The target is an ACT domain-containing protein from Actinomycetes: MGAAFHRVEVSVSDPGEMRSLREHLRRVPGVEVTQIPGTPADGELGVWDVLQVVAAGSGALAVAARSLPAFIRSRRSNVSVTVETTNRTVTITVDNVDDAMPIVEKALDA

The starting antibody Fv, with heavy (HC) and light (LC) chains each numbered sequentially: VH: QVQLQQSGPGLVKPSGTLSLTCAVSGASFNIGDFSSWVRQSPGRGLEWIGGISSSGRTIYSPSLKSRVTMSVDQPKNQFSLHLTSVTAADTAVYYCARTVGDDHYWGQGTLVTVSS VL: DIQLTQSPSSLSVSVGDRVTITCRASQAIDGIIAWYQQKPGKAPKLLLYAADILQSGVPSRFSGSGSGTDFTLTISSLQPEDFATYYCQHIFEPVFFGGGTKVEIK

This is the structural model for those sequences.
């Protein structure tokens, strides 16, 4: 492991759930979570804030990722959570967890 | 190379405060690293006490949270445990631990006895 | 509230045996569990993180599996240095350990 730390961006489809998602991820030992403004893509009229998740080791990011299905299932309404790495963007929903999680975990290994 | 060295008194009187310090050498306390305390007694087995991030954010065991405080001294690369209002039930071997990257390091353990 | 139940509490086994230790959660925990080995008078040693991620330097005879509520630690062929107590730990709040499984020589 040569890198000093690892990082991903995480967001949630419902901006009202952002605080809950931030506090959920902050319960993972070994991660630091910072909320930052989203950057609009060309032609978009706005984006949600994102959470920057930083860890010194890949194991803590793996735990953070594996905690996301429990967060999604605990919401009273259907939400989706998007994980963005340098190489991949994956959106996790209650309906696709089994398909999405291997892709997320592989992207964190990259 | 990374070493955790524990210090603190091994005997504490009932109703007193248990105080332990863990000094880390061979690694800085970087963003994303996590420092924790665990204790072990025959009657309770392994028990996680709490943890603290490099920014000072804490997570405490629900059963101990009213009596526990942890802190970090970044310049000295040390972190500390304080447990107040101790009783005989707090007699245990106390271990500090730190995650550095994907590696986990442990202190040598300190037996703390709560007795008159 | 979530509880972890380890079974068995102890095992008497021989060198070369396949050893299986279970950790059962009262609710689904999505693979957020660690396994530790502890020898008398020593600090615990992390073996597996997040159910099945083997730590550096841990022999490949150790493996982890499970999902939902049921998790196992397997030692494929027990070696003399593997006689120890093994603990599972829920590593996402609330953080706590299972009761332990002592693996001892028959």
């Amino acid at each position: 492991m040569g890198a000093a730390f690892h990082r991903v961006e995480v967001s949630v489809s419902d901006p009202g759930e952002m605080r809950s998602l931030r506090e959920h991820l902050r319960r993972v030992p070994g991660v630091e979570v910072t909320q930052i403004p989203g950057t609009p893509a060309d032609g978009e009229l706005g984006v949600w804030d994102v959470l920057q998740v930083v860890a010194a080791g890949s194991g803590a990011l793996a735990v953070a990722a594996r905690s996301l299905p429990a967060f999604i299932r605990s919401r009273r309404s259907n939400v989706s959570v998007t994980v963005e790495t340098t190489n991949r963007t994956v959106t996790i929903t209650v309906d696709n967890v089994d398909d999405a999680m291997p892709i997320v975990e592989k992207a964190l290994d990259a | 190379q990374v070493q955790l060295q524990q210090s603190g008194p091994g005997l504490v009187k009932p109703s007193g405060t248990l105080s332990l310090t863990c000094a880390v050498s061979g690694a800085s306390f970087n963003i994303g690293d996590f420092s924790s305390w665990v204790r072990q007694s025959p009657g309770r087995g392994l028990e996680w006490i709490g943890g603290i991030s490099s920014s000072g954010r804490t997570i405490y065991s629900p059963s101990l949270k009213s009596r526990v405080t942890m802190s970090v001294d970044q310049p000295k690369n040390q972190f500390s445990l304080h447990l107040t209002s101790v009783t005989a039930a707090d007699t245990a071997v106390y271990y500090c631990a730190r995650t550095v990257g994907d590696d986990h390091y442990w202190g040598q353990g300190t037996l703390v006895t709560v007795s008159s | 509230d979530i509880q972890l139940t380890q079974s068995p509490s102890s095992l008497s086994v021989s060198v070369g045996d396949r050893v299986t230790i279970t950790c059962r959660a009262s609710q689904a925990i999505d693979g957020i569990i660690a396994w530790y080995q502890q020898k008398p008078g020593k600090a615990p040693k992390l073996l597996l993180y997040a159910a099945d991620i083997l730590q550096s330097g841990v022999p490949s005879r150790f493996s982890g599996s499970g999902s939902g509520t049921d998790f196992t630690l397997t030692i494929s062929s027990l070696q003399p240095e593997d006689f120890a107590t093994y603990y599972c730990q829920h590593i996402f709040e609330p953080v706590f350990f299972g009761g332990g499984t002592k693996v001892e020589i028959k």

All structures and binding effects described here were computed, not measured.

The first mutant was HC F34W + LC I91F. HC F34, in CDR-H1, had packed against target P29 and G30, and LC I91, in CDR-L3, against target V63. Predicted binding improved, and this mutant became the parent. HC W34 kept the same partners, while LC F91 reached target P29 as well as V63. Larger rings probably covered this nonpolar patch more fully, though either mutation could have supplied the gain.

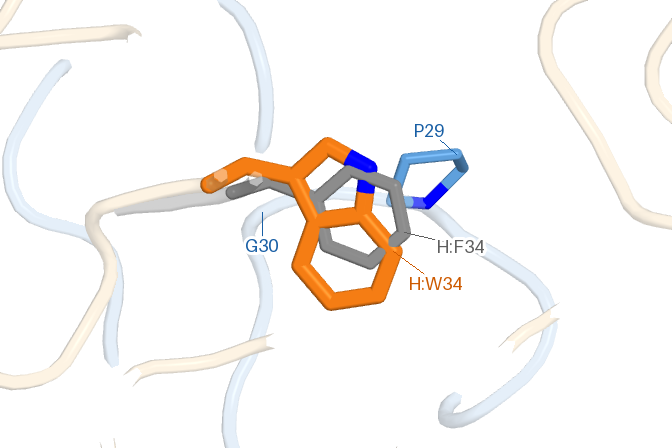
HC F34W beside target P29 and G30, with the old side chain gray, the new one orange and target residues blue. These views use one predicted model apiece and draw its polar contacts as dashes; the text goes by what most predictions agree on, which may be fewer bonds.

Consider LC G31K + F92L. LC G31, in CDR-L1, had grazed target R66, while LC F92 lay against target H24, R27, V28 and S67. The pair greatly worsened predicted binding, and no reliable pose emerged. Lysine may have been repelled by target R66, and leucine may have been too small to replace the ring.

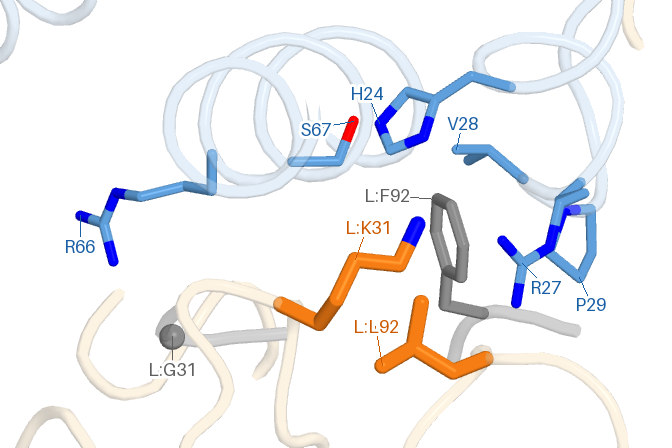
LC F92L and G31K overlaid on the parent's pose, near target H24, R27, V28, R66 and S67.

LC F92H + E93Q changed that same ring and its neighbor, which had formed a salt bridge and backbone hydrogen bonds with target R27. With these mutations, predicted binding went down sharply, leaving the pose uncertain. Histidine is smaller and more polar than phenylalanine, and glutamine lacks glutamate's charge, so both packing and attraction around target R27 may have suffered.

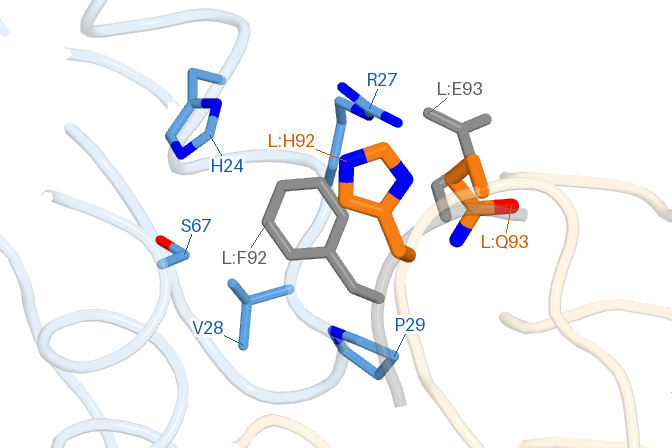
LC F92H and E93Q overlaid on the parent's pose, near target H24, R27, V28 and S67.

In HC N30Y + R57L, the original asparagine had rested on target F5, and the CDR-H2 arginine had packed against target R26 despite their like charges. The computed comparison strongly favored the parent. The mutant could not be placed with confidence, so the cause was unclear. Any relief of charge repulsion was apparently outweighed, perhaps by lost arginine packing or the bulk of tyrosine.

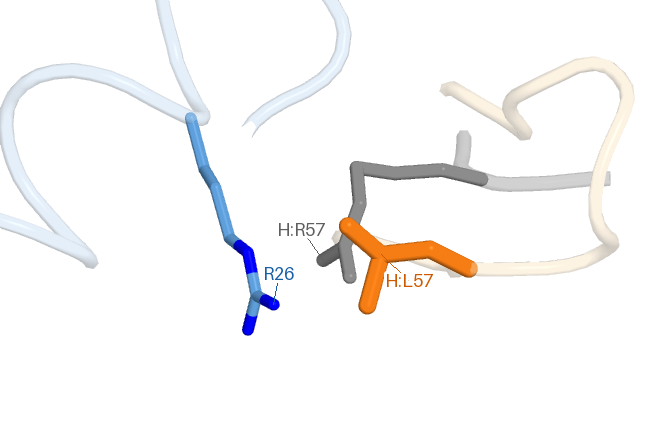
HC R57L beside target R26.

Next came HC D102R + LC F91H. HC D102, in CDR-H3, had packed on target G57 and hydrogen-bonded to the S58 side chain and the backbone of S58 and G59. LC F91 had covered target P29 and V63. The binder appeared to bind less tightly in the model. HC R102 only brushed target S58 and D109, and LC H91 lost target V63. Aspartate suits the exposed backbone NH groups at the start of a helix, a role arginine probably could not fill.

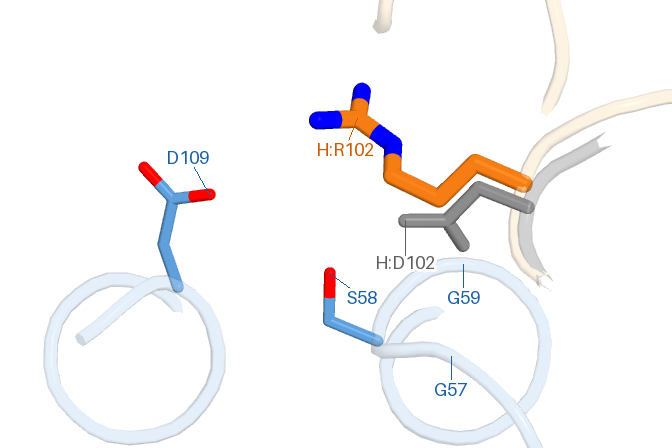
HC D102R with target G57, S58, G59 and D109.

HC D102Q + LC D52Q neutralized two aspartates, the one bonded to target S58 and G59 and a CDR-L2 residue salt-bridged to target R66. Predicted binding worsened greatly, with no dependable pose. Glutamine can still form hydrogen bonds, so the result suggested that charge or short reach mattered at one or both sites.

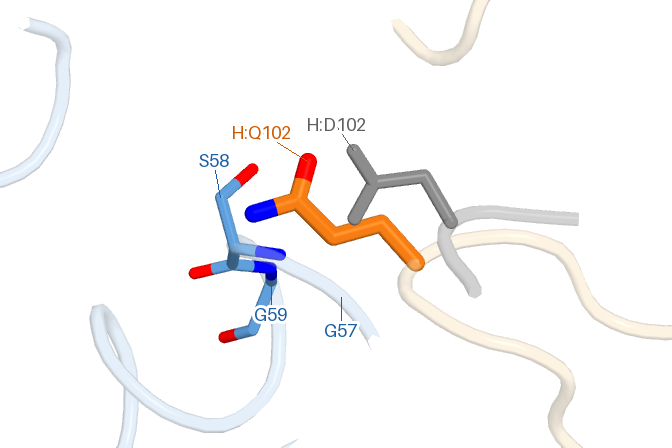
HC D102Q overlaid on the parent's pose, near target G57, S58 and G59.

Take LC G31K + F91V + F92E, which altered the glycine near target R66 and both CDR-L3 rings, whose contacts included target V28, P29 and V63. This combination was predicted to weaken binding severely, and its placement was unresolved. Valine and glutamate offer much less nonpolar surface than two phenylalanines, a plausible cause, although the lysine may also have contributed.

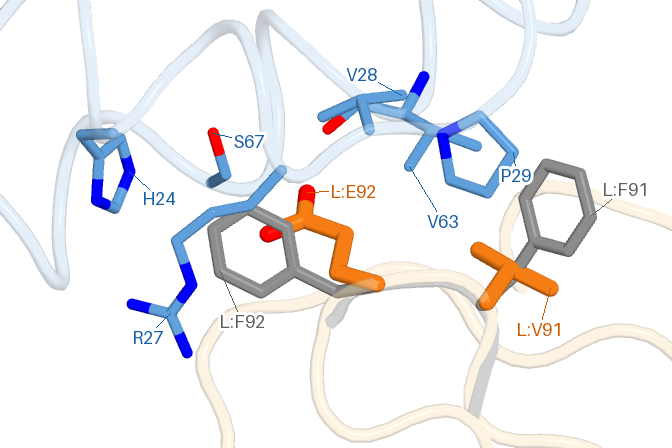
LC F92E and F91V overlaid on the parent's pose, near target H24, R27, V28, P29, V63 and S67.

HC I31N + LC F92L replaced a CDR-H1 isoleucine lying on target F5, E32 and V54, along with the ring beside target H24 and R27. Modelled binding fell steeply, and no convincing complex formed. Polar asparagine was probably a poor partner for target F5 and V54, but its effect could not be separated from that of the leucine.

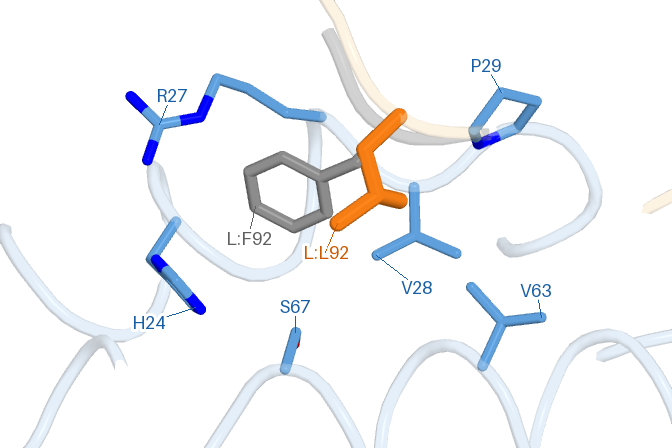
LC F92L among target H24, R27, V28, P29, V63 and S67.

The next mutant was HC G32R + LC F91L + LC E93D. HC G32 had skimmed target G30, E32 and V54 through A56, LC F91 had packed on target P29 and V63, and LC E93 had held target R27. The predicted advantage went to the parent. HC R32 packed on target F5, V54 and A56, but HC I31 lost its packing, perhaps crowded out. LC L91 hardly reached its partners, and LC D93 kept the salt bridge without the backbone hydrogen bonds. The new contacts seemingly cost more than they added.

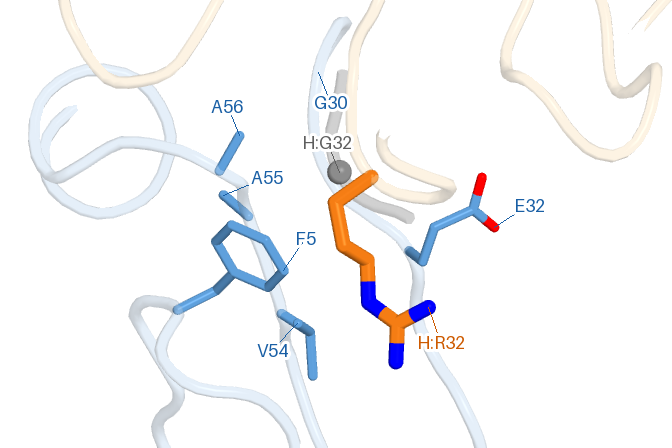
HC G32R with target F5, G30, E32, V54, A55 and A56.

LC A50G + V95W changed a CDR-L2 alanine that packed against target R66 and hydrogen-bonded to it through the backbone, and a CDR-L3 valine resting on target P29. The binder was predicted to bind far less tightly. LC G50 kept the hydrogen bond but not the packing, and LC W95 left target P29 and only grazed R27. HC G32 gained a backbone bond to target G30, but HC I31 lost target V54 and HC D102 lost its bonds to target S58. Such distant changes suggested a shifted binder, possibly pushed by the tryptophan.

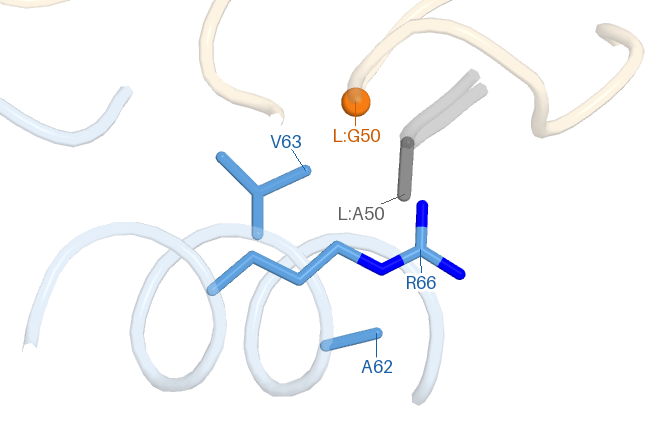
LC A50G beside target A62, V63 and R66.

HC N30G + HC G32R + LC A51K altered the asparagine on target F5, the glycine near target V54 and an alanine just touching target R66. Computed binding was much worse, and the pose was indeterminate. Arginine may again have crowded CDR-H1, while lysine would have brought positive charge close to target R66.

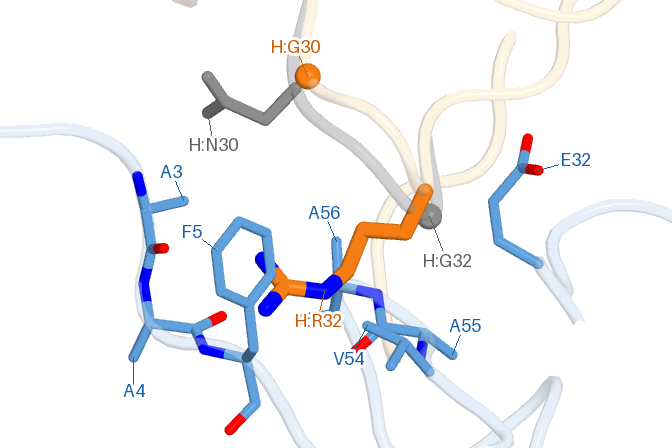
HC G32R and N30G overlaid on the parent's pose, near target A3, F5, E32, V54 and A56.

Now consider LC G31V + D52E + F92Y. The glycine had lain near target R66, the aspartate had paired with it, and the ring had sat between target H24, R27, V28 and S67. The set greatly reduced predicted binding and gave no trustworthy pose. Two of the mutations were conservative, but all three added bulk, so a tight fit at any of these sites could have been responsible.

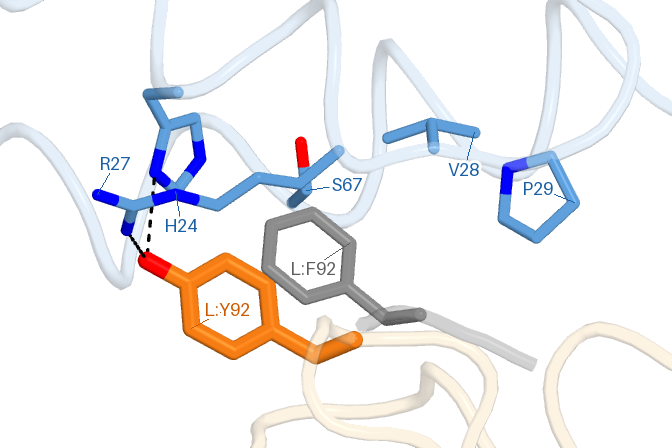
LC F92Y among target H24, R27, V28, P29 and S67.

HC I31V + LC F92G shortened the isoleucine on target F5, E32 and V54 and removed the side chain lying against target H24, R27, V28 and S67. Predicted binding dropped a long way, with no settled placement. Losing a whole ring seemed the likelier cause than losing one carbon, though neither was tested alone.

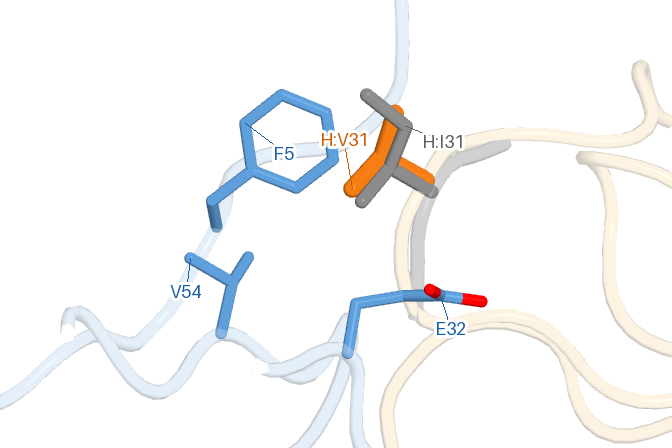
HC I31V overlaid on the parent's pose, near target F5, E32 and V54.

In HC G32A + D33S + G101N, all three original residues had made only glancing contacts, each including target A56. The computed advantage went to the mutant, which became the parent. HC A32 packed on target V54, A55 and A56, HC N101 reached target A3, and HC S33 made no lasting contact. A methyl group plausibly filled space where arginine had been too large, though the credit belonged to the trio. The gain came despite lost packing of HC I31 on target V54 and LC I32 on target R66, and loss of the LC E93 salt bridge.

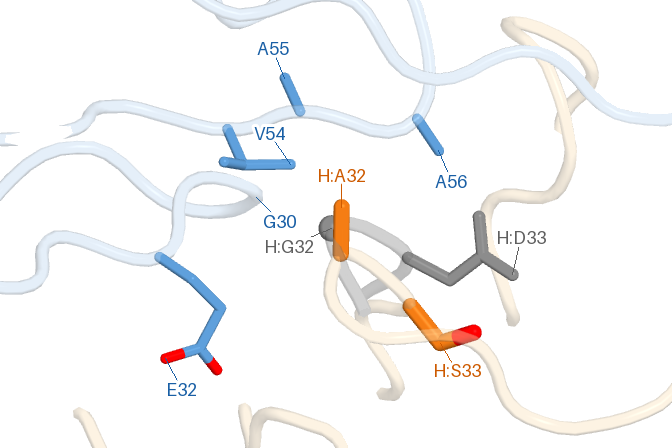
HC G32A and D33S with target G30, E32, V54, A55 and A56.

HC S55N + LC D30E + LC F92L followed. The CDR-H2 serine had hydrogen-bonded to target E32, the CDR-L1 aspartate had engaged target R73 and the A70 backbone, and the ring had occupied its usual site by target H24. Modelled binding declined sharply. HC N55 scarcely touched target E32, and LC E30 kept its salt bridge but lost the backbone bond. LC L92 retained target R27 and V28 without H24 or S67, and LC V95 lost target P29. Similar chemistry apparently could not make up for altered length and shape.

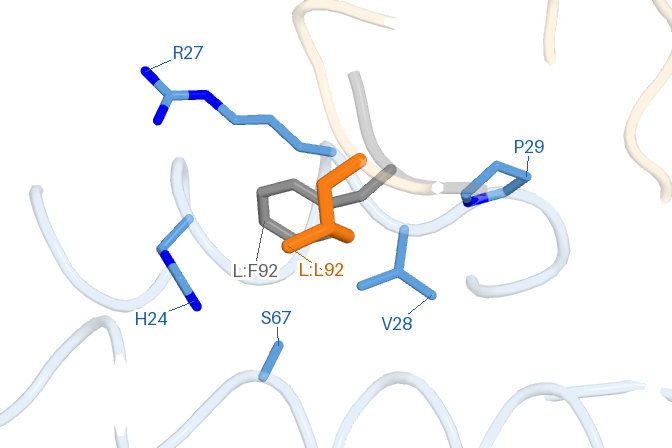
LC F92L with target H24, R27, V28, P29 and S67.

LC I32Y + I53L changed a CDR-L1 isoleucine packed on target S67 and a CDR-L2 isoleucine packed on target R66. Predicted binding improved greatly, and the mutant replaced the parent. LC Y32 spanned target V63 and S67, whereas LC L53 only brushed target A62 and R66. HC A32 gained target F5, HC T99 gained target A56, and HC N101 bonded to the target A4 backbone, while HC D102 gave up target G57 and G59. The tyrosine's wider coverage of the helix was a plausible cause, though it was not tested alone.

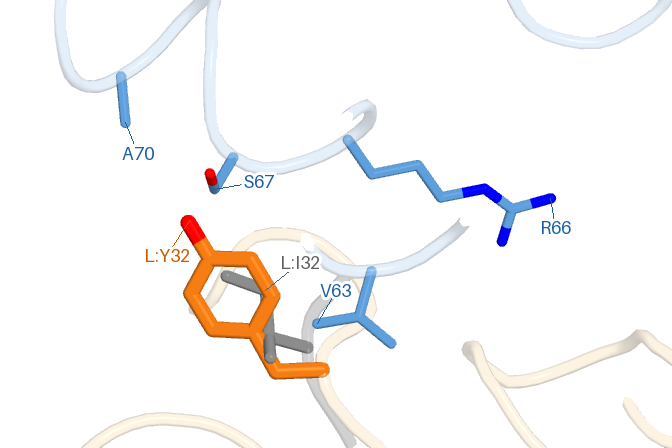
LC I32Y beside target V63, R66, S67 and A70.

That mutant was the best design overall, with a confidently modelled interface and far better predicted binding than the start. It carried HC G32A + D33S + F34W + G101N and LC I32Y + I53L + I91F: VH: QVQLQQSGPGLVKPSGTLSLTCAVSGASFNIASWSSWVRQSPGRGLEWIGGISSSGRTIYSPSLKSRVTMSVDQPKNQFSLHLTSVTAADTAVYYCARTVNDDHYWGQGTLVTVSS VL: DIQLTQSPSSLSVSVGDRVTITCRASQAIDGYIAWYQQKPGKAPKLLLYAADLLQSGVPSRFSGSGSGTDFTLTISSLQPEDFATYYCQHFFEPVFFGGGTKVEIK

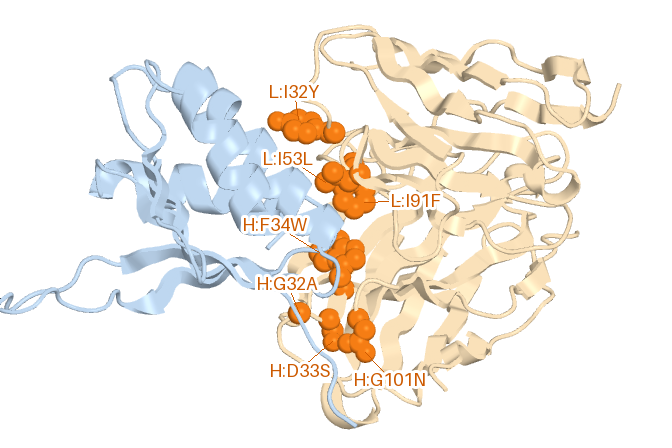
The final complex, with the target pale blue, the binder pale orange and side chains that differ from the start as orange spheres.

The predictions favored aromatic coverage of the target's central surface, with HC W34 on P29 and G30, LC F91 on P29, A60 and V63, and LC Y32 on V63 and S67. They also favored keeping LC F92 against target H24, R27, V28 and S67. Every mutant that replaced it fared far worse, although each carried other mutations too. Target F5 and V54 through A56 were best matched by compact nonpolar side chains, HC I31 and A32.

Around this core, the favored design placed acids opposite the target's arginines: LC E93 at R27, whose salt bridge was present again in the final model, LC D52 at R66 and LC D30 at R73. Target E32 took hydrogen bonds from HC S53, S54 and S55 and a salt bridge from HC R57. Short polar side chains suited the remaining sites, with HC D102 at target H6, A56 and S58, and HC N30 and N101 on the backbone of target A3 and A4.

With the caution that mutations were always tested in groups, the predictions argued against shrinking the CDR-L3 rings, putting lysine near target R66, adding bulk at HC 32 or LC 95, and neutralizing or resizing the interface acids.